The binder covers a largely helical surface of its target, a bacterial nucleotide modification associated domain-containing protein. Aromatic and aliphatic side chains form a patch there, bordered by lysines, arginines and a proline-containing loop.

Target sequence: MKNTANQFQTILANCRELFQNKLQDYGSAWRVMRLPSLTDQIYIKTNRIRTLQTQDEQKIAEGEEEEFIGIINYSLISLIQLELGVVNKPDLSVEQALAYYDKMAQEAFDLMKNKNHDYGEAWRDLRISSITDLILQKILRIKQIEDNQGKTLVSEGLDANYLDMVNYSIFALILIHENKTV

Starting minibinder, 72 residues: NPYGLTPEEIARIIESLAQGDGDDQIAYKFLRELQRERDAATDPETREFWGKALGWLASDYYAEFKAREARQ

Backbone model:
């Protein structure tokens, strides 16, 4: 019998494999990307999921899965960029980039465990479309924080929203995978 | 495959996004900005870096590009 921790880690392992494959091809090239640009990429992916959710059911699951994986990886990249800043040349080896990725993924996992301990797993009763709308709410909150432009205030609020988007996207993928096996 | 895009595949992805709606236009603008940085670079190492950044971002649109080709 699977439990949430195992489901979460299985999804993270898949996301990590895709991130590592892109690192092998492109290096740590995302180090040029500013946070508003990363926020826009996450927003585009969220909108693509919403569009898929209005279409015929046979195509929805694979398209949604790819987009949620993208949201996870760009949210983790955003957390790295928040900590290290933006650069104009590659400054991380593959190993260093993976170490930062794993650090941010662990923070998301720890946050998930703390919230599930405190509030249970009510997300299991949500529709995938409802989880998608929660992600959109986090994007809008990030945009408000970015528009306020206080560096100290931005870093304190911004990281929590990226971590929430990682966790909501993983929850959506858990539910997608459970529906395929039922 | 989306992880080792050729220059030709990247160019076709950019062209496809140029024809799209609002979200595609946002993606197109970023890809064009990266392309301009690559083309403006005077040394090979800088040009390669921007080319890799262009490839990374373009790879996010590969699956949708292929789906659009298949839809007539």
């Amino acid at each position: 019998m699977k439990n949430t921790a195992n489901q979460f880690q299985t999804i993270l392992a898949n996301c990590r494999e895709l991130f590592q494959n892109k690192l092998q091809d492109y290096g740590s090239a995302w180090r040029v990307m500013r946070l508003p640009s990363l926020t826009d990429q996450i927003y585009i992916k969220t909108n693509r999921i919403r569009t898929l959710q209005t279409q015929d059911e046979q195509k929805i699951a694979e398209g949604e899965e790819e987009e949620f994986i993208g949201i996870i990886n760009y949210s983790l990249i955003s957390l790295i960029q928040l900590e290290l800043g933006v650069v104009n040349k590659p400054d991380l080896s593959v190993e260093q980039a993976l170490a930062y990725y794993d650090k941010m993924a662990q923070e998301a996992f720890d946050l998930m465990k703390n919230k599930n301990h405190d509030y249970g797993e009510a997300w299991r009763d949500l529709r995938i479309s409802s989880i998608t709308d929660l992600i959109l709410q986090k994007i809008l909150r990030i945009k408000q924080i970015e528009d306020n432009q206080g560096k100290t205030l931005v870093s304190e609020g911004l990281d929590a929203n990226y971590l929430d988007m990682v966790n909501y996207s993983i929850f959506a993928l858990i539910l997608i995978h459970e529906n395929k096996t039922v | 495959n989306p992880y080792g895009l050729t220059p030709e595949e990247i160019a076709r992805i950019i062209e496809s996004l140029a024809q799209g709606d609002g979200d595609d236009q946002i993606a197109y603008k970023f890809l064009r900005e990266l392309q301009r940085e690559r083309d403006a670079a005077t040394d090979p190492e800088t040009r390669e870096f921007w080319g890799k950044a262009l490839g990374w971002l373009a790879s996010d649109y590969y699956a949708e590009f292929k789906a659009r080709e298949a839809r007539q």

Nothing here is measured: the structures and the effects on binding all come from computational prediction. Each design makes one substitution in the baseline, the best binder so far, and is compared with it.

## Phenylalanine at 56

What does W to F at position 56 do? On the binder's third helix, W56 nestles among the target's F19, K22, L23, Y26, W30 and I77.

Computed binding goes down sharply. The model cannot place this design reliably, so its contacts are uncertain, but a single ring probably fills the pocket less well than tryptophan's two.

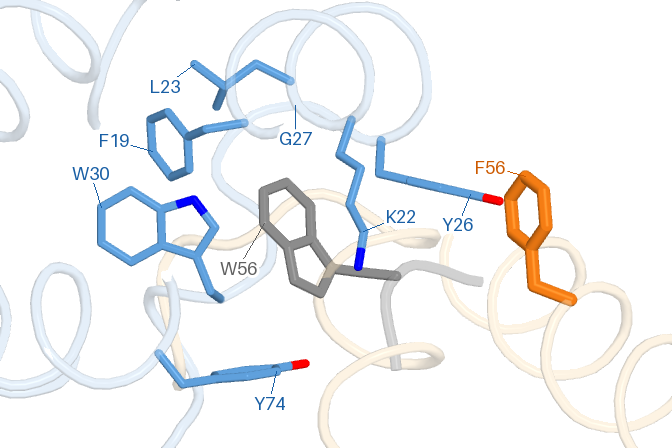
W to F at position 56, overlaid on the baseline pose, with the old side chain gray, the new one orange and target residues including F19, Y26 and W30 blue. Throughout, dashed lines are the polar contacts of just the one model drawn; the discussion ignores those that don't recur across predictions.

## Leucine at 56

How about W to L at position 56, which offers the same pocket an aliphatic side chain?

This design is expected to be a much weaker binder, and again no dependable pose emerges. Hydrophobic character alone seems insufficient here.

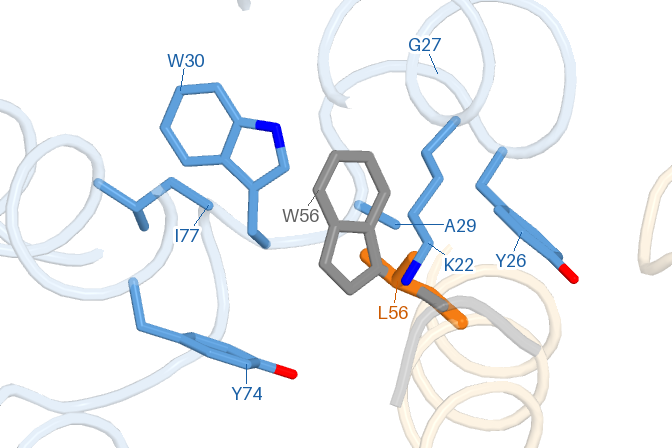
W to L at position 56, near target residues including Y26, W30 and I77.

## Tryptophan at 57

What follows from L to W at position 57, where the binder's leucine rests against the target's Q41?

The modelled interface deteriorates, even though tryptophan reaches the target's M33, L38 and Y74 as well as Q41. The large ring may crowd this spot, and touching more residues need not mean fitting better.

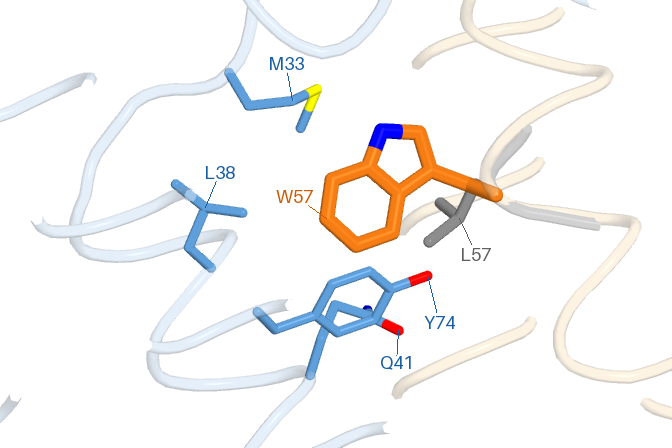
L to W at position 57, with the target's M33, L38, Q41 and Y74.

## Valine at 27

Does A to V at position 27 matter? This alanine, on the binder's second helix, only grazes the target's I44.

Computed binding stays about level, and alanine is retained. Valine makes fuller contact with I44, but the binder's I26 already leans on that residue, so there may be little to gain.

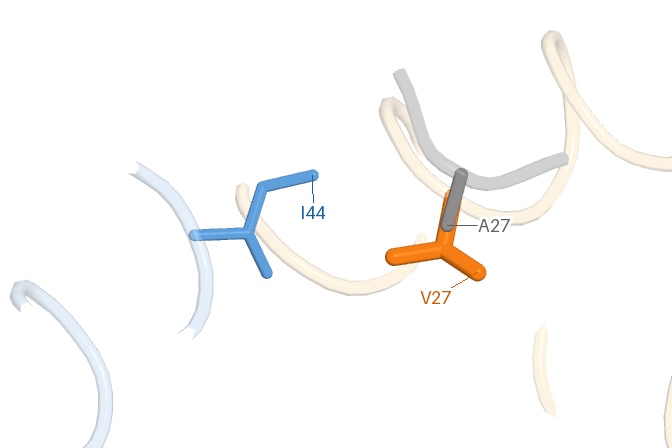
A to V at position 27, beside the target's I44.

## Valine at 57

What about L to V at position 57, shortening the side chain that meets the target's Q41?

The modelled interface improves greatly, and this design becomes the baseline. V57 now lies against the target's M33, as does the binder's F30, while binder D43 gains a salt bridge to target K89. Since tryptophan also reaches M33, that contact alone is an unlikely explanation. A compact side chain may let the helix settle more comfortably.

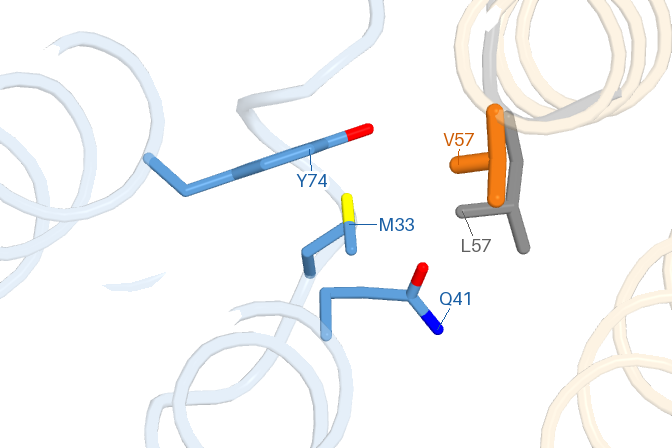
L to V at position 57, with the target's M33, Q41 and Y74.

## Methionine at 49

How does F to M at position 49 play out? In the new baseline, this third-helix ring spans two target segments, touching S28, A29, R31 and V32 in one and N88, K89 and P90 in the other.

Computed binding goes down. Methionine keeps only V32 and P90, and the binder's D43 loses its salt bridge to K89, although its E45 forms one instead. A flexible chain may fill this gap less effectively than the ring.

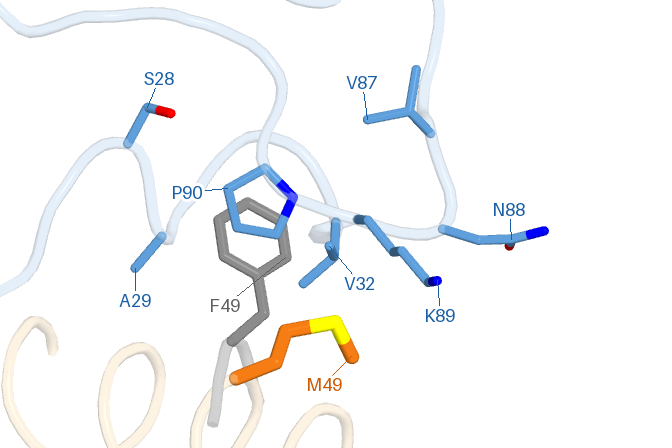
F to M at position 49, among target residues including A29, V32 and P90.

## Isoleucine at 49

And F to I at position 49, putting a branched side chain between those same target segments?

The design is expected to bind about as well as the baseline, which keeps F49. Isoleucine touches the target's V32, K89 and P90, and binder E45 again takes over the salt bridge from D43. An aromatic ring is apparently not essential.

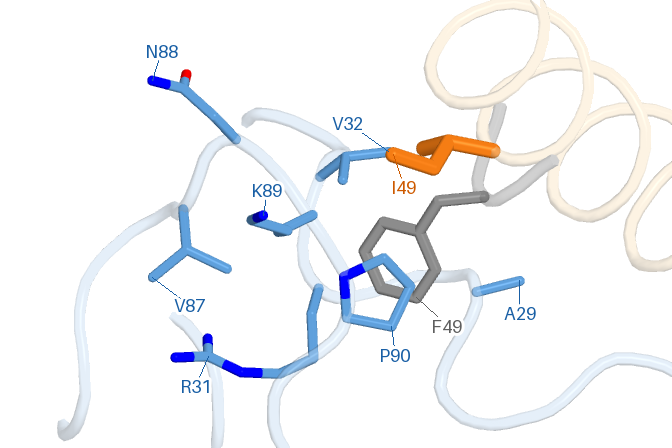
F to I at position 49, among target residues including V32, K89 and P90.

## Aspartate at 33

What comes of E to D at position 33? This glutamate on the binder's second helix forms a salt bridge with the target's R34.

Computed binding hardly moves, and E33 stays. The shorter aspartate has no lasting contact with the target, suggesting that this bridge contributes little, as is common for charge pairs exposed to water.

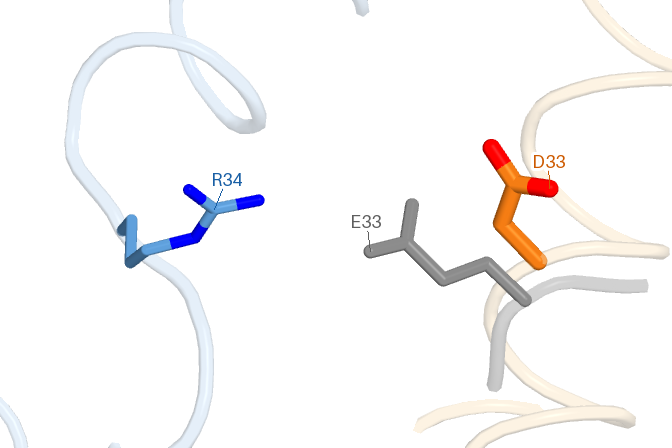
E to D at position 33, with the target's R34.

## Lysine at 64

What is the effect of E to K at position 64, reversing a third-helix charge that pairs with the target's R48?

The modelled interface is about as good as before, and the baseline stands. Lysine puts a positive charge near R48, but both side chains are flexible and may be able to ease the repulsion.

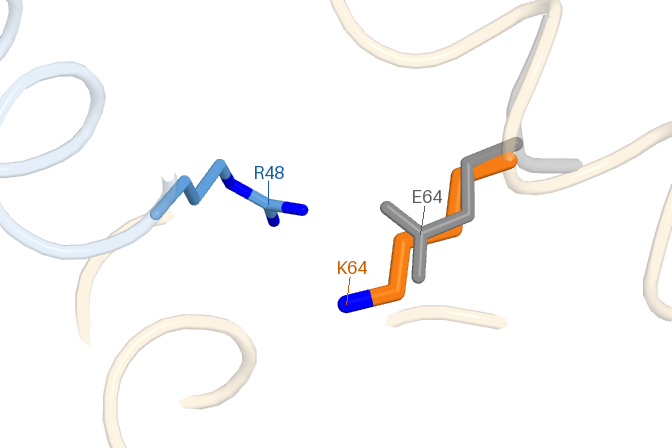
E to K at position 64, with the target's R48.

## Leucine at 49

How does F to L at position 49 fare, replacing the ring between the target's V32 and the loop around K89?

It is expected to be a weaker binder. Leucine touches the target's V32, K89 and P90, just as isoleucine does, so these contacts do not explain the difference between them. Side-chain shape may matter.

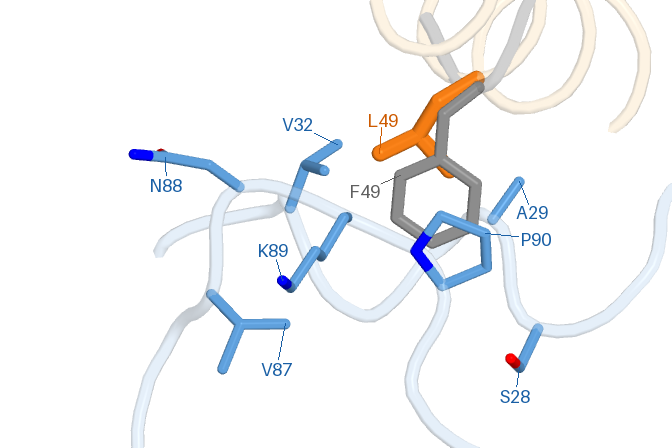
F to L at position 49, among target residues including V32, K89 and P90.

## Tyrosine at 45

What happens with E to Y at position 45, early in the binder's third helix, where glutamate lies against the target's P90?

The modelled interface deteriorates. Tyrosine meets the target's K89 instead, binder D43 loses its salt bridge, and binder F49 loses touch with target S28 and A29. The added bulk probably disturbs its neighbours.

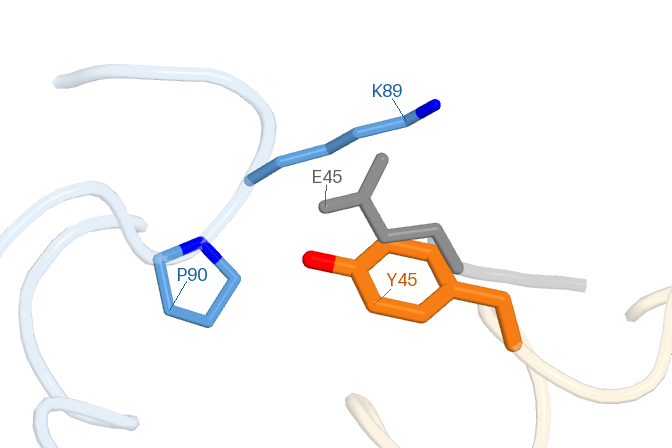
E to Y at position 45, with the target's K89 and P90.

## Aspartate at 56

Where does W to D at position 56 lead? Tryptophan touches the target's K22 along with the hydrophobic residues around it.

Computed binding goes down steeply. Aspartate forms a salt bridge with K22 and still meets Y26, but gives up the target's F19, L23, W30 and I77. A charge pair seems a poor trade for that much nonpolar packing.

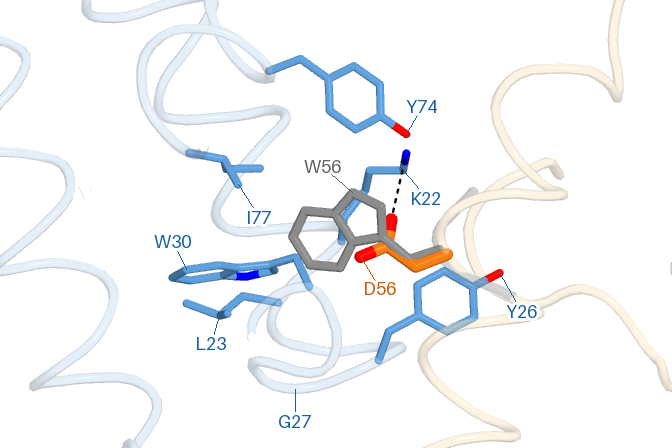
W to D at position 56, near target residues including K22, Y26 and W30.

## Histidine at 49

What does F to H at position 49 bring, with a smaller, more polar ring between the target's V32 and P90?

This design is expected to be a weaker binder. Histidine retains only the target's K89 and P90, and the salt bridge from binder D43 disappears. Its polarity may suit the hydrophobic V32 side of the gap poorly.

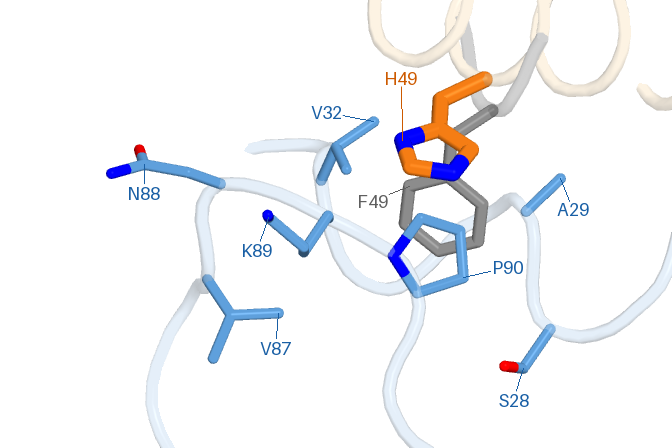
F to H at position 49, among target residues including V32, K89 and P90.

## Serine at 30

How about F to S at position 30? This ring on the binder's second helix sits against the target's M33 and S37.

Computed binding goes up, and S30 joins V57 in the baseline. Serine hydrogen-bonds to the target's Q41, which loses its bond to binder Y61, and binder E37 gains a salt bridge with target R34. A small hydroxyl side chain may suit this fairly polar stretch better than a bulky ring.

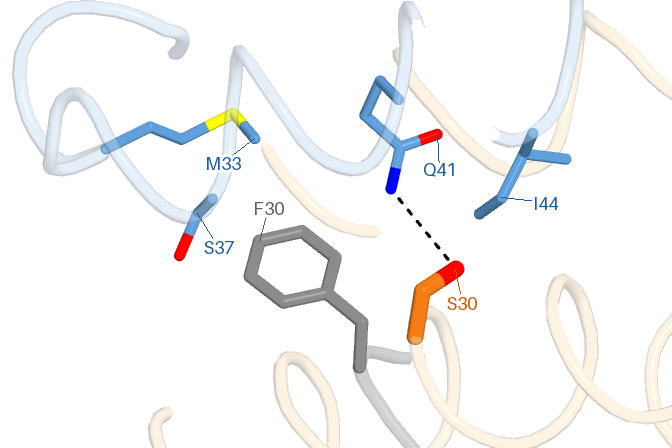
F to S at position 30, with the target's M33, S37, Q41 and I44.

## Glutamine at 1

Does N to Q at position 1 change anything? The asparagine begins the binder's opening loop and hydrogen-bonds to the target's D25.

Computed binding is essentially unchanged, so N1 remains. Glutamine finds no stable partner, and binder Y3 loses its contacts with target L18, K22 and Y26. The tip of this loop probably contributes little.

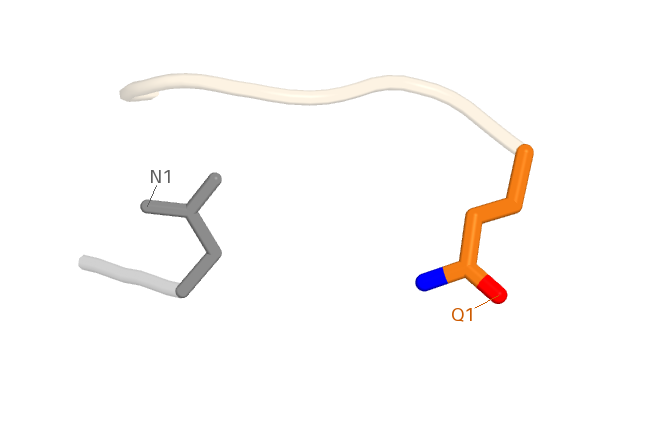
N to Q at position 1, with the baseline binder overlaid on the new pose.

## What the target wants

The best design carries L to V at position 57 and F to S at position 30. Its interface is confidently predicted, and it is expected to be a much stronger binder than the starting design.

Its sequence is: NPYGLTPEEIARIIESLAQGDGDDQIAYKSLRELQRERDAATDPETREFWGKALGWVASDYYAEFKAREARQ

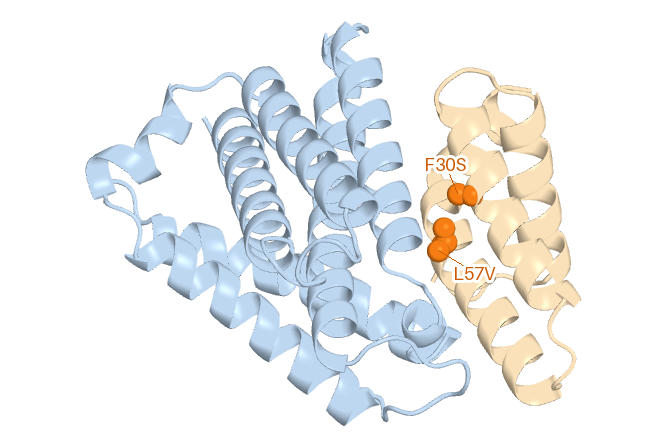
The whole complex, with the target pale blue, the binder pale orange and the substituted side chains S30 and V57 as orange spheres.

The predictions favor an interface built around the binder's third helix. Its anchor is tryptophan at 56, in the target pocket lined by F19, L23, Y26, W30 and I77, where phenylalanine, leucine and aspartate all fall far short. Position 57 does best with compact valine against the target's M33, while tryptophan there is best avoided. At 49, facing the target's V32 and the loop from N88 to P90, the model prefers phenylalanine or isoleucine to methionine, leucine or histidine.

Around that core, the predictions favor a small polar serine at binder position 30, near the target's Q41, and glutamate over bulky tyrosine at 45. The binder's D60 pairs with the target's K22 and K45, though no substitution tests its importance. Binder positions 1, 27, 33 and 64 tolerate the changes tried, which suggests that fitting side chains to the central patch matters more than any single contact at its rim.